# A minibinder against a clostridial sigma factor

The target is a sigma-70 family protein from Clostridium, or possibly one domain of it; sigma factors direct RNA polymerase to promoters. Its binding site spans several helices and nearby loops, mixing hydrophobic, polar and charged side chains.

Target sequence: MEEIELIKKAQDGNKHAMNILLQNNYKALYGFTLKMTANEDLTQDIVQEVCLKAVVNINKFKGKSKFQSWLISISINYYRDIIRKNKKIDYSCEIELSHIENNETDTILDRLQVEEMLKELKKMPYEKRISFILKHYYGYSYEEISKVFKCSEGTVKSRVFYTASRLKKKLVGSEV

Starting binder, 63 residues in three helices: MSDEEVFEKLKRLAKRRAKRRAERDGDDELYSRKMKQIESAAEIFRSQKNSDEAFGILFALLI

Computed backbone of the complex, before any changes:
Amino acid sequence: MEEIELIKKAQDGNKHAMNILLQNNYKALYGFTLKMTANEDLTQDIVQEVCLKAVVNINKFKGKSKFQSWLISISINYYRDIIRKNKKIDYSCEIELSHIENNETDTILDRLQVEEMLKELKKMPYEKRISFILKHYYGYSYEEISKVFKCSEGTVKSRVFYTASRLKKKLVGSEV
Amino acid sequence: MSDEEVFEKLKRLAKRRAKRRAERDGDDELYSRKMKQIESAAEIFRSQKNSDEAFGILFALLI
């Protein structure tokens, strides 16, 4: 069944169609949220809340974006609210590397370089981290990202540029 | 290290990672998709119009 048809049925109250929509998009939502939070427990909590919010707000979905992108927006907004309300969220998560980078056959040097990049990415403010992930991993345009954050495209470009520069600088430094 | 040397190293790392993931998962389409992204980054880098975008693409392939 096409996604557009499932959305219309879910908006009409069809719970089965809503469940199929969420099931079809769960893996992408979870994968993105895990990259965003670097915390498996927090990711599980956010994904649950995103699913609940999607069910409650399906009638607000206008179809101007893919359903997956809408779910991802909900996760970003919810994570931002968590950060703004909580003074102390520990962003260090050791589990993140095992889920994103199970790479047992890499050389020790290659692993160390990737770990350095991931550590640098995790240190960045979440706006820069999320903008970089959306742009380069998920293929969002700067315009699409600017709508997610309600900021200018120039701000998004700066965030993505800064992140790429920091990762490049860290890689050059680790060669010494 | 020059930008070219860094870029070539990242390209090798991204190719190796994509190959290992495709073999582990038995997913030849994964490798093809990742190789297309790597080739796109290489073209952007050669054009010298937006080297930060080219590096960004390769870094994203490693995460």

Nothing here is measured experimentally; structures and binding effects alike are computational predictions. Each mutant is made from, and compared with, the best design so far, called the parent.

## Helices 1 and 3 against the target

Would you expect K9W/R21L/E53L to loosen this binder's hold on the target?

Prediction: Yes, it loosens. In the parent, binder Lys9 hydrogen-bonds to target Gln113 and forms a salt bridge with Glu175, which tryptophan cannot do. Binder Glu53 rests against target His136, while binder Arg21 has no steady partner. The mutant cannot be placed reliably, and no single edit can be blamed.

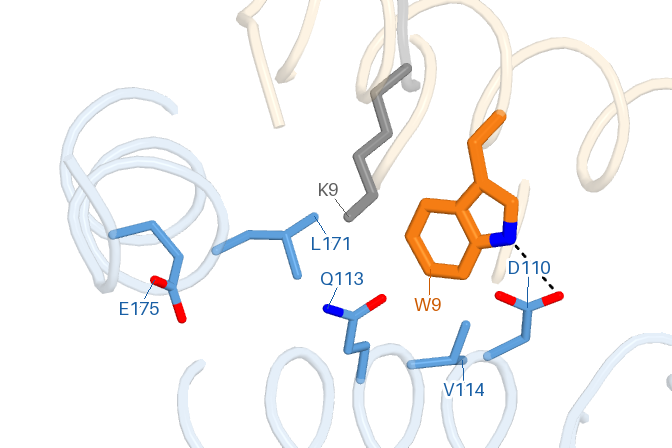
K9W near target Gln113 and Glu175, with the old side chain gray, the new one orange and target residues blue. Throughout, dashed lines are the polar contacts of just the one model drawn; the text goes by what most predictions agree on, which may be fewer bonds.

Estimate whether R24A improves, impairs, or maintains binding.

Prediction: It likely maintains binding. Neither arginine nor alanine at binder position 24 makes a lasting target contact, which probably explains the tolerance. The parent stays.

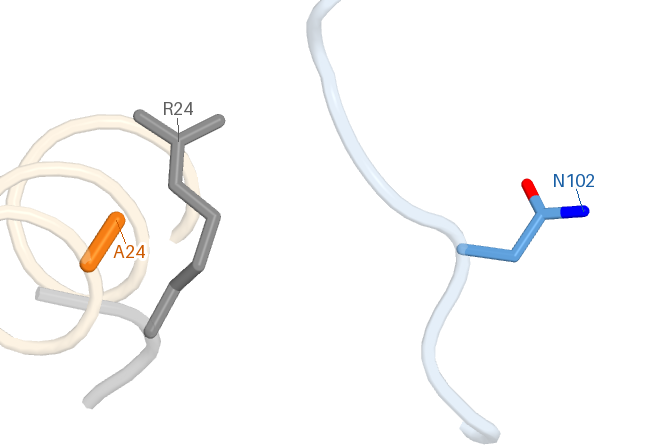
R24A near target Asn102.

Predict the consequence of L13T/F59Y for target engagement.

Prediction: Probably stronger engagement. Binder Thr13 keeps leucine's contact with target Asp110 and adds hydrogen bonds to Asp110 and Gln113, so a hydroxyl may suit this polar spot. Binder Tyr59, like phenylalanine, lies against target Met117 and Leu167, but trades Lys168 for Leu171. Elsewhere, binder Asp52 gains a hydrogen bond to target Ser165, and binder Lys9 loses its polar links. The edits' contributions cannot be separated, and both carry forward.

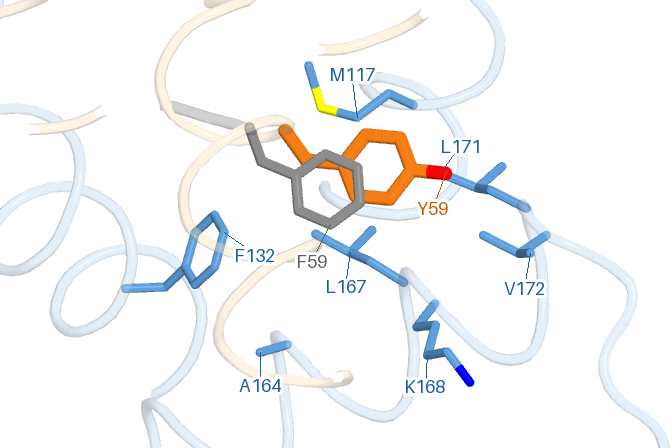
F59Y among target Met117, Leu167, Lys168 and Leu171.

How does predicted affinity change with R20K/I63F?

Prediction: It falls, and the parent stays. Binder Lys20 hydrogen-bonds to target Asn103, whereas arginine reaches Thr105. Binder Ile63 touches target Lys35, Met117, Leu121 and Ile133; phenylalanine meets only Leu118 and Leu121. The rigid ring may fit this pocket poorly, though either edit could be responsible.

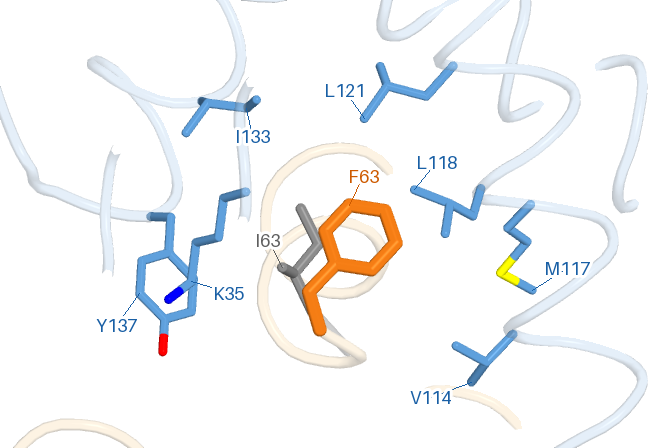
I63F among target Lys35, Met117, Leu118, Leu121 and Ile133.

Would E53D/Y59E/A60N likely compromise the binder's hold?

Prediction: Yes, likely severely, and no reliable binding pose emerges. In the parent, binder Tyr59 sits against target Met117, Leu167 and Leu171, and binder Ala60 against target Phe132, His136 and Tyr137. Burying a carboxylate and an amide there would plausibly strip them of water with little compensation. Binder Glu53 only grazes the target, but its edit may also contribute.

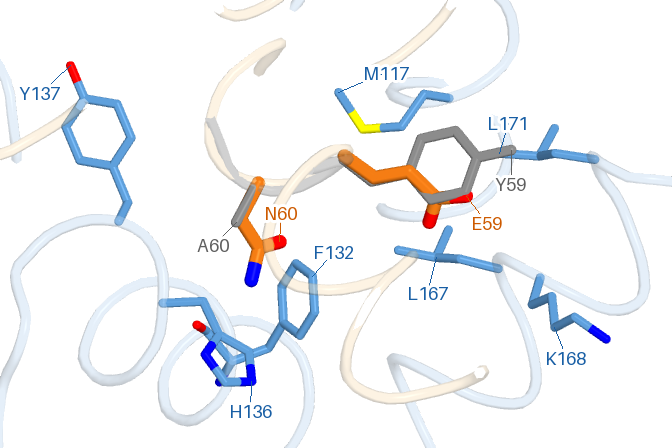
Y59E/A60N laid onto the parent's pose, near target Met117, Phe132, His136 and Leu167.

Would you expect R17M to loosen the hold?

Prediction: Yes, it loosens. Binder Arg17 leans on target Val114, whereas methionine finds no steady partner, and binder Thr13 loses its hydrogen bond to target Gln113. Arginine's charge may also matter, since target Glu101 and Asp106 lie nearby. The parent keeps its arginine.

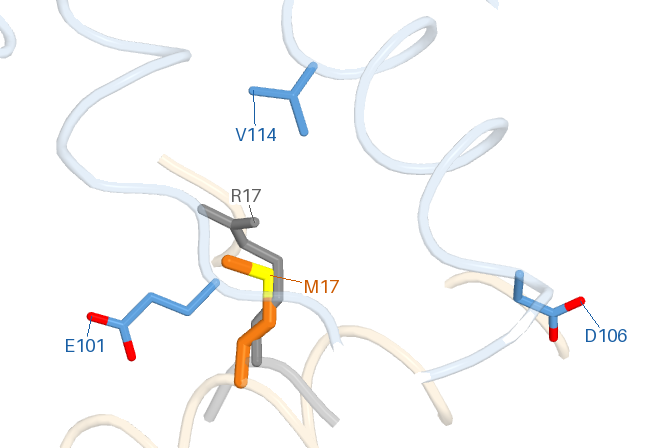
R17M near target Glu101, Asp106 and Val114.

## Around target His136 and Tyr137, and the binder's N-terminus

Estimate whether K34Q improves, impairs, or maintains binding.

Prediction: It likely improves binding greatly, and this mutant becomes the parent. Both lysine and glutamine at binder position 34 hydrogen-bond to the backbone of target Tyr137, so the local contact does not explain the gain. Adjustments elsewhere may contribute: binder Arg16 gains a salt bridge to target Asp106, and binder Arg21 and Asp25 settle against target Tyr137 and Lys27, respectively. Binder Thr13, however, loses its hydrogen bonds.

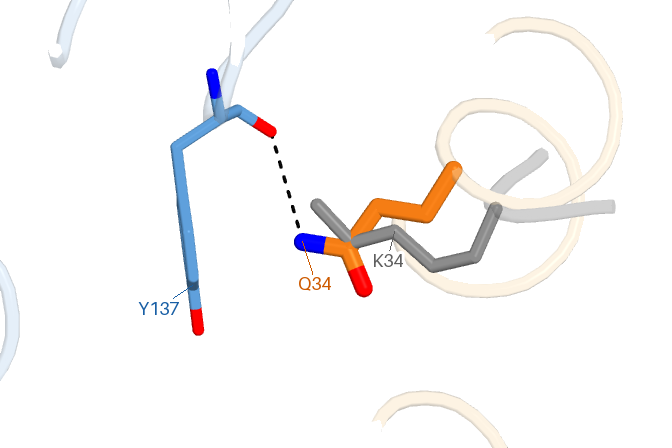
K34Q beside target Tyr137.

Predict the consequence of M1Q for target engagement.

Prediction: Probably no change. Binder Met1 has no steady partner, while glutamine touches target Glu175. A contact from a presumably mobile chain end may be worth little, and binder Gln37 meanwhile loses its hydrogen bond to the backbone of target His136. The edit is not kept.

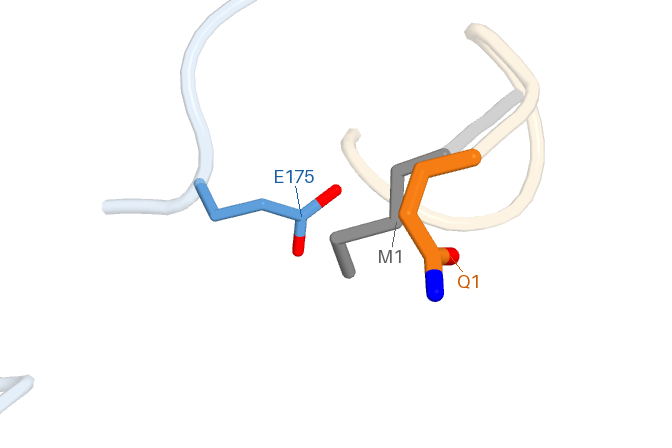
M1Q beside target Glu175.

Describe the change in predicted affinity resulting from R21F/Q34M.

Prediction: It falls sharply. Binder Arg21 both lies against and hydrogen-bonds to target Tyr137, which phenylalanine merely brushes. Binder Met34 loses glutamine's bond to the backbone of that same tyrosine. This part of the target seems to favor hydrogen-bond donors over nonpolar side chains, though the loss cannot be divided between the edits.

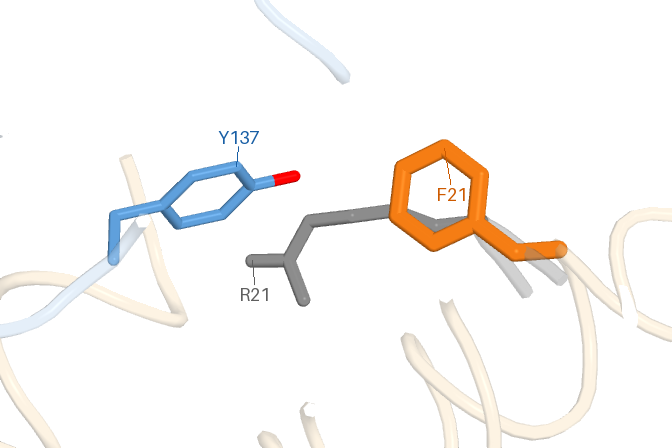
R21F beside target Tyr137.

Would I57L likely compromise the binder's hold?

Prediction: Unlikely; the hold probably stays the same. Either isomer at binder position 57 rests against target His136, suggesting that the branching pattern matters little there. The parent retains isoleucine.

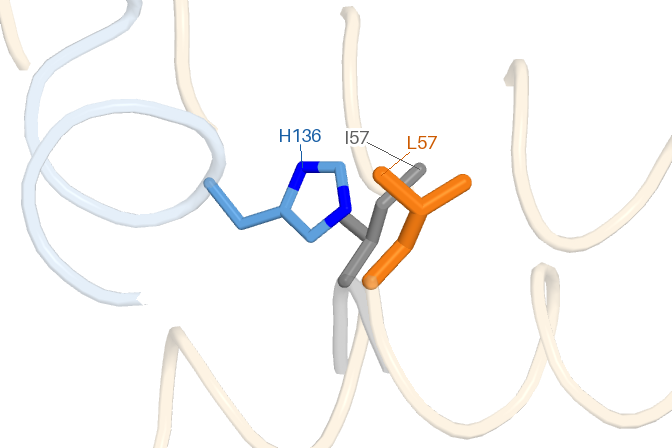
I57L beside target His136.

## The target's hydrophobic surface and acidic loop

Would you expect E39A/D52V/Y59L to loosen the hold?

Prediction: No, it tightens, and all three edits carry forward. Binder Asp52 has a hydrogen bond to target Ser165 and a salt bridge to Lys168; valine instead nestles against Phe161, Ala164 and Ser165, a partly nonpolar patch that may suit it better. Binder Leu59 retains only target Leu167 from tyrosine's partners, and binder position 39 has no steady contact before or after. Binder Arg17 and Arg21 also gain polar links to target Glu101. No edit can be credited alone.

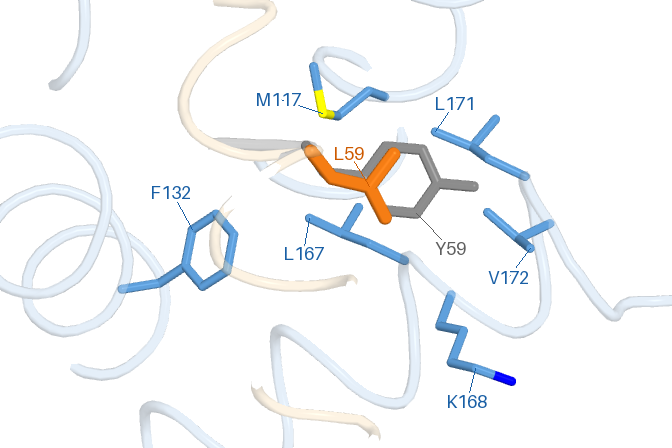
Y59L among target Met117, Leu167 and Leu171.

Estimate whether I63V improves, impairs, or maintains binding.

Prediction: It likely maintains binding. Binder Val63 keeps target Lys35, Met117 and Leu118 while losing Tyr137, so a smaller aliphatic group appears sufficient. Binder Arg17 and Arg21 lose some links to the target's acidic loop without evident cost. The parent stays.

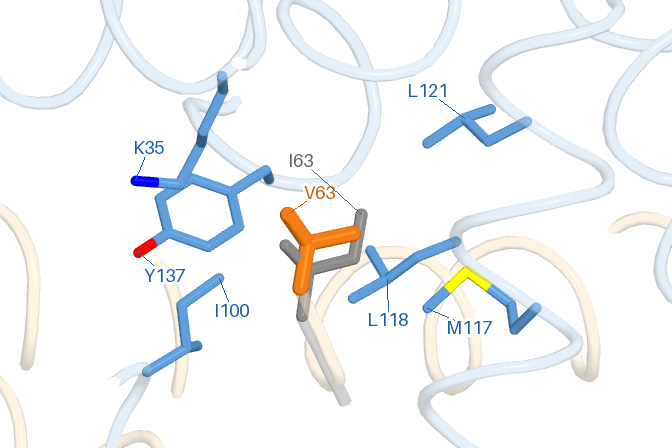
I63V among target Lys35, Met117, Leu118 and Tyr137.

Predict the consequence of R20T/G56N/A60M for target engagement.

Prediction: Probably much weaker engagement, with no dependable placement of the binder. In the parent, binder Gly56 skims target Phe132, His136 and Ala164, and binder Ala60 sits against the first two. Larger side chains may wedge these surfaces apart. Threonine may also be too short to keep binder Arg20's hydrogen bonds to target Asn103 and Thr105.

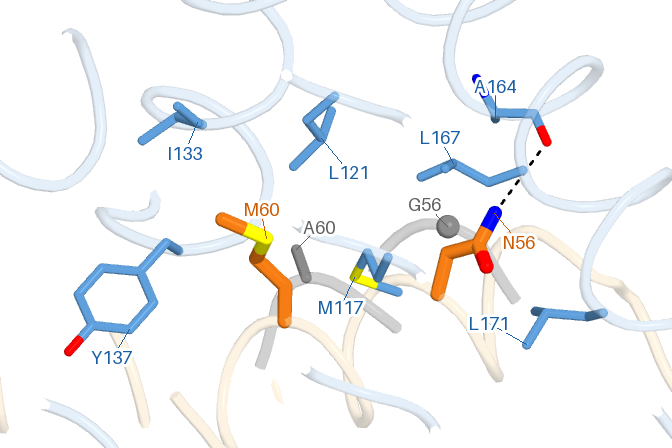
G56N/A60M near target Met117, Tyr137, Ala164 and Leu167.

How does predicted affinity change with R17Y/L30F/L61H?

Prediction: It falls steeply. Binder Arg17 forms salt bridges with target Glu101 and Asp106, whereas tyrosine only grazes Glu101 and Asn103. Binder position 30 moves from target Tyr138 to Tyr137, which binder position 61 touches before and after. Lost charge pairing is a plausible cause, but the whole pose shifts and any of the edits may contribute.

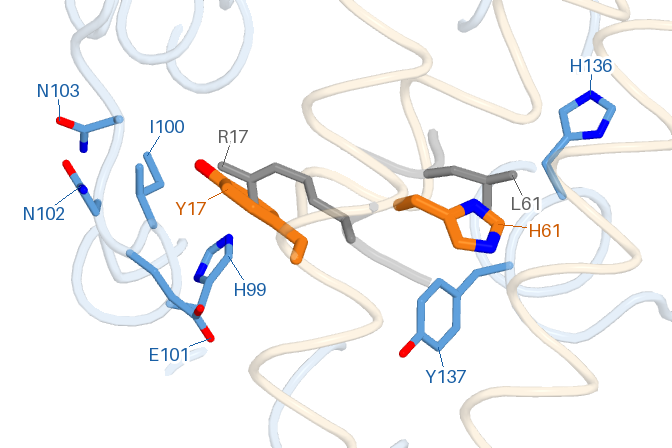
R17Y/L61H near target Glu101, Asn103, His136 and Tyr137.

Would R24K/I63L likely compromise the binder's hold?

Prediction: Unlikely; the hold probably stays the same. Binder Arg24 now has a salt bridge to target Glu101, which lysine gives up for a faint contact with Lys27. Binder Leu63 keeps isoleucine's partners and adds target Leu121. These conservative edits may each be neutral or may offset one another. Neither is kept.

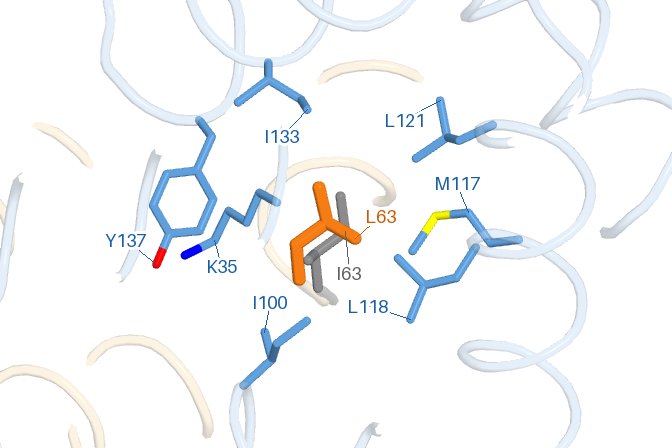
I63L among target Lys35, Met117, Leu118, Leu121 and Tyr137.

Would you expect R17M/R21K/R33G to loosen the hold?

Prediction: Yes, it loosens greatly. Binder Met17 loses the salt bridges to target Glu101 and Asp106. Binder Lys21, although still positive, keeps neither arginine's bridge to target Glu101 nor its hydrogen bond to Tyr137. Binder Gly33 removes a like charge near target Lys66, but also a bond to the backbone of Tyr138. Neighboring helix 2 contacts disappear too, suggesting that a shared polar network comes apart.

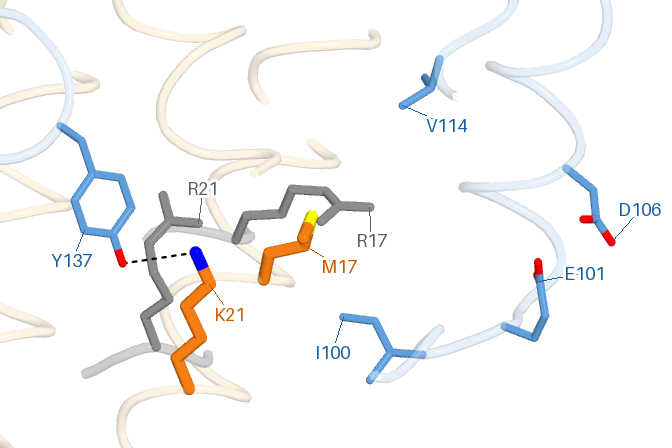
R17M/R21K near target Glu101, Asp106 and Tyr137.

Estimate whether L62W improves, impairs, or maintains binding.

Prediction: It likely impairs binding. Binder Leu62 hardly reaches target Val114 and Met117, while tryptophan presses against both, plus Gln113 and Leu171. However, binder Phe55 loses target Val172, and binder Ile63 loses target Lys35 and Tyr137. The bulky ring may gain its own contacts by unseating the rest of helix 3. The parent stays.

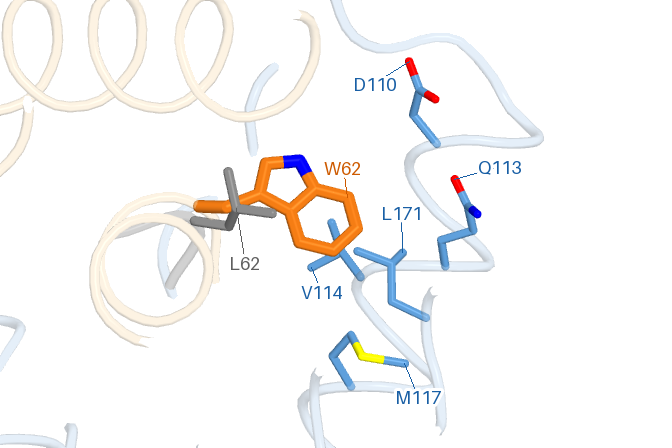
L62W among target Gln113, Val114, Met117 and Leu171.

## The whole interface

The best design carries L13T/K34Q/E39A/D52V/F59L and is predicted to bind far better than the start, with a confidently modelled interface.

Final sequence: MSDEEVFEKLKRTAKRRAKRRAERDGDDELYSRQMKQIASAAEIFRSQKNSVEAFGILLALLI

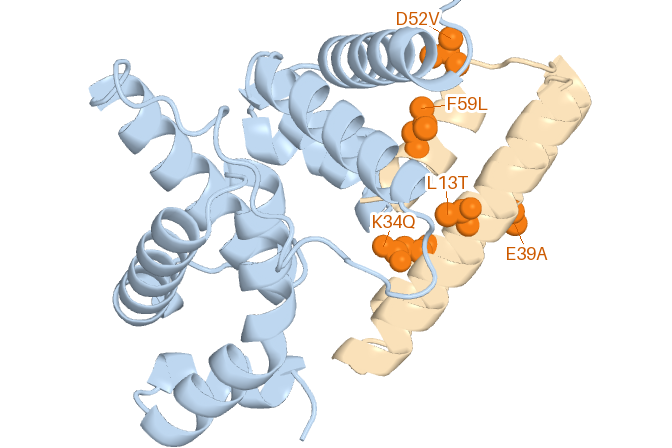
The final complex, with the target pale blue, the binder pale orange and side chains that differ from the start as orange spheres.

Along binder helix 3, the predictions favor closely fitting nonpolar side chains. Binder Val52 meets target Phe161 and Ala164, binder Phe55 meets target Lys168 and Val172, and binder Leu59 meets target Leu167. Binder position 63 accepts isoleucine, valine or leucine against target Met117 and Leu118. Binder Gly56 and Ala60 appear best left small, although that evidence comes from combined edits.

Toward the target's acidic loop, from Glu101 to Asp106, they favor arginines at binder positions 16, 17, 20 and 21, of which only Arg17 is tested alone. Binder Arg33, Gln34 and Gln37 supply hydrogen bonds to the target backbone from Lys135 to Tyr138, with glutamine at 34 the clearest single predicted gain.

The predictions disfavor methionine at binder position 17 and tryptophan at 62. Less directly, they warn against a charge at 59, added bulk at 56 and 60, and nonpolar replacements at 21 and 34.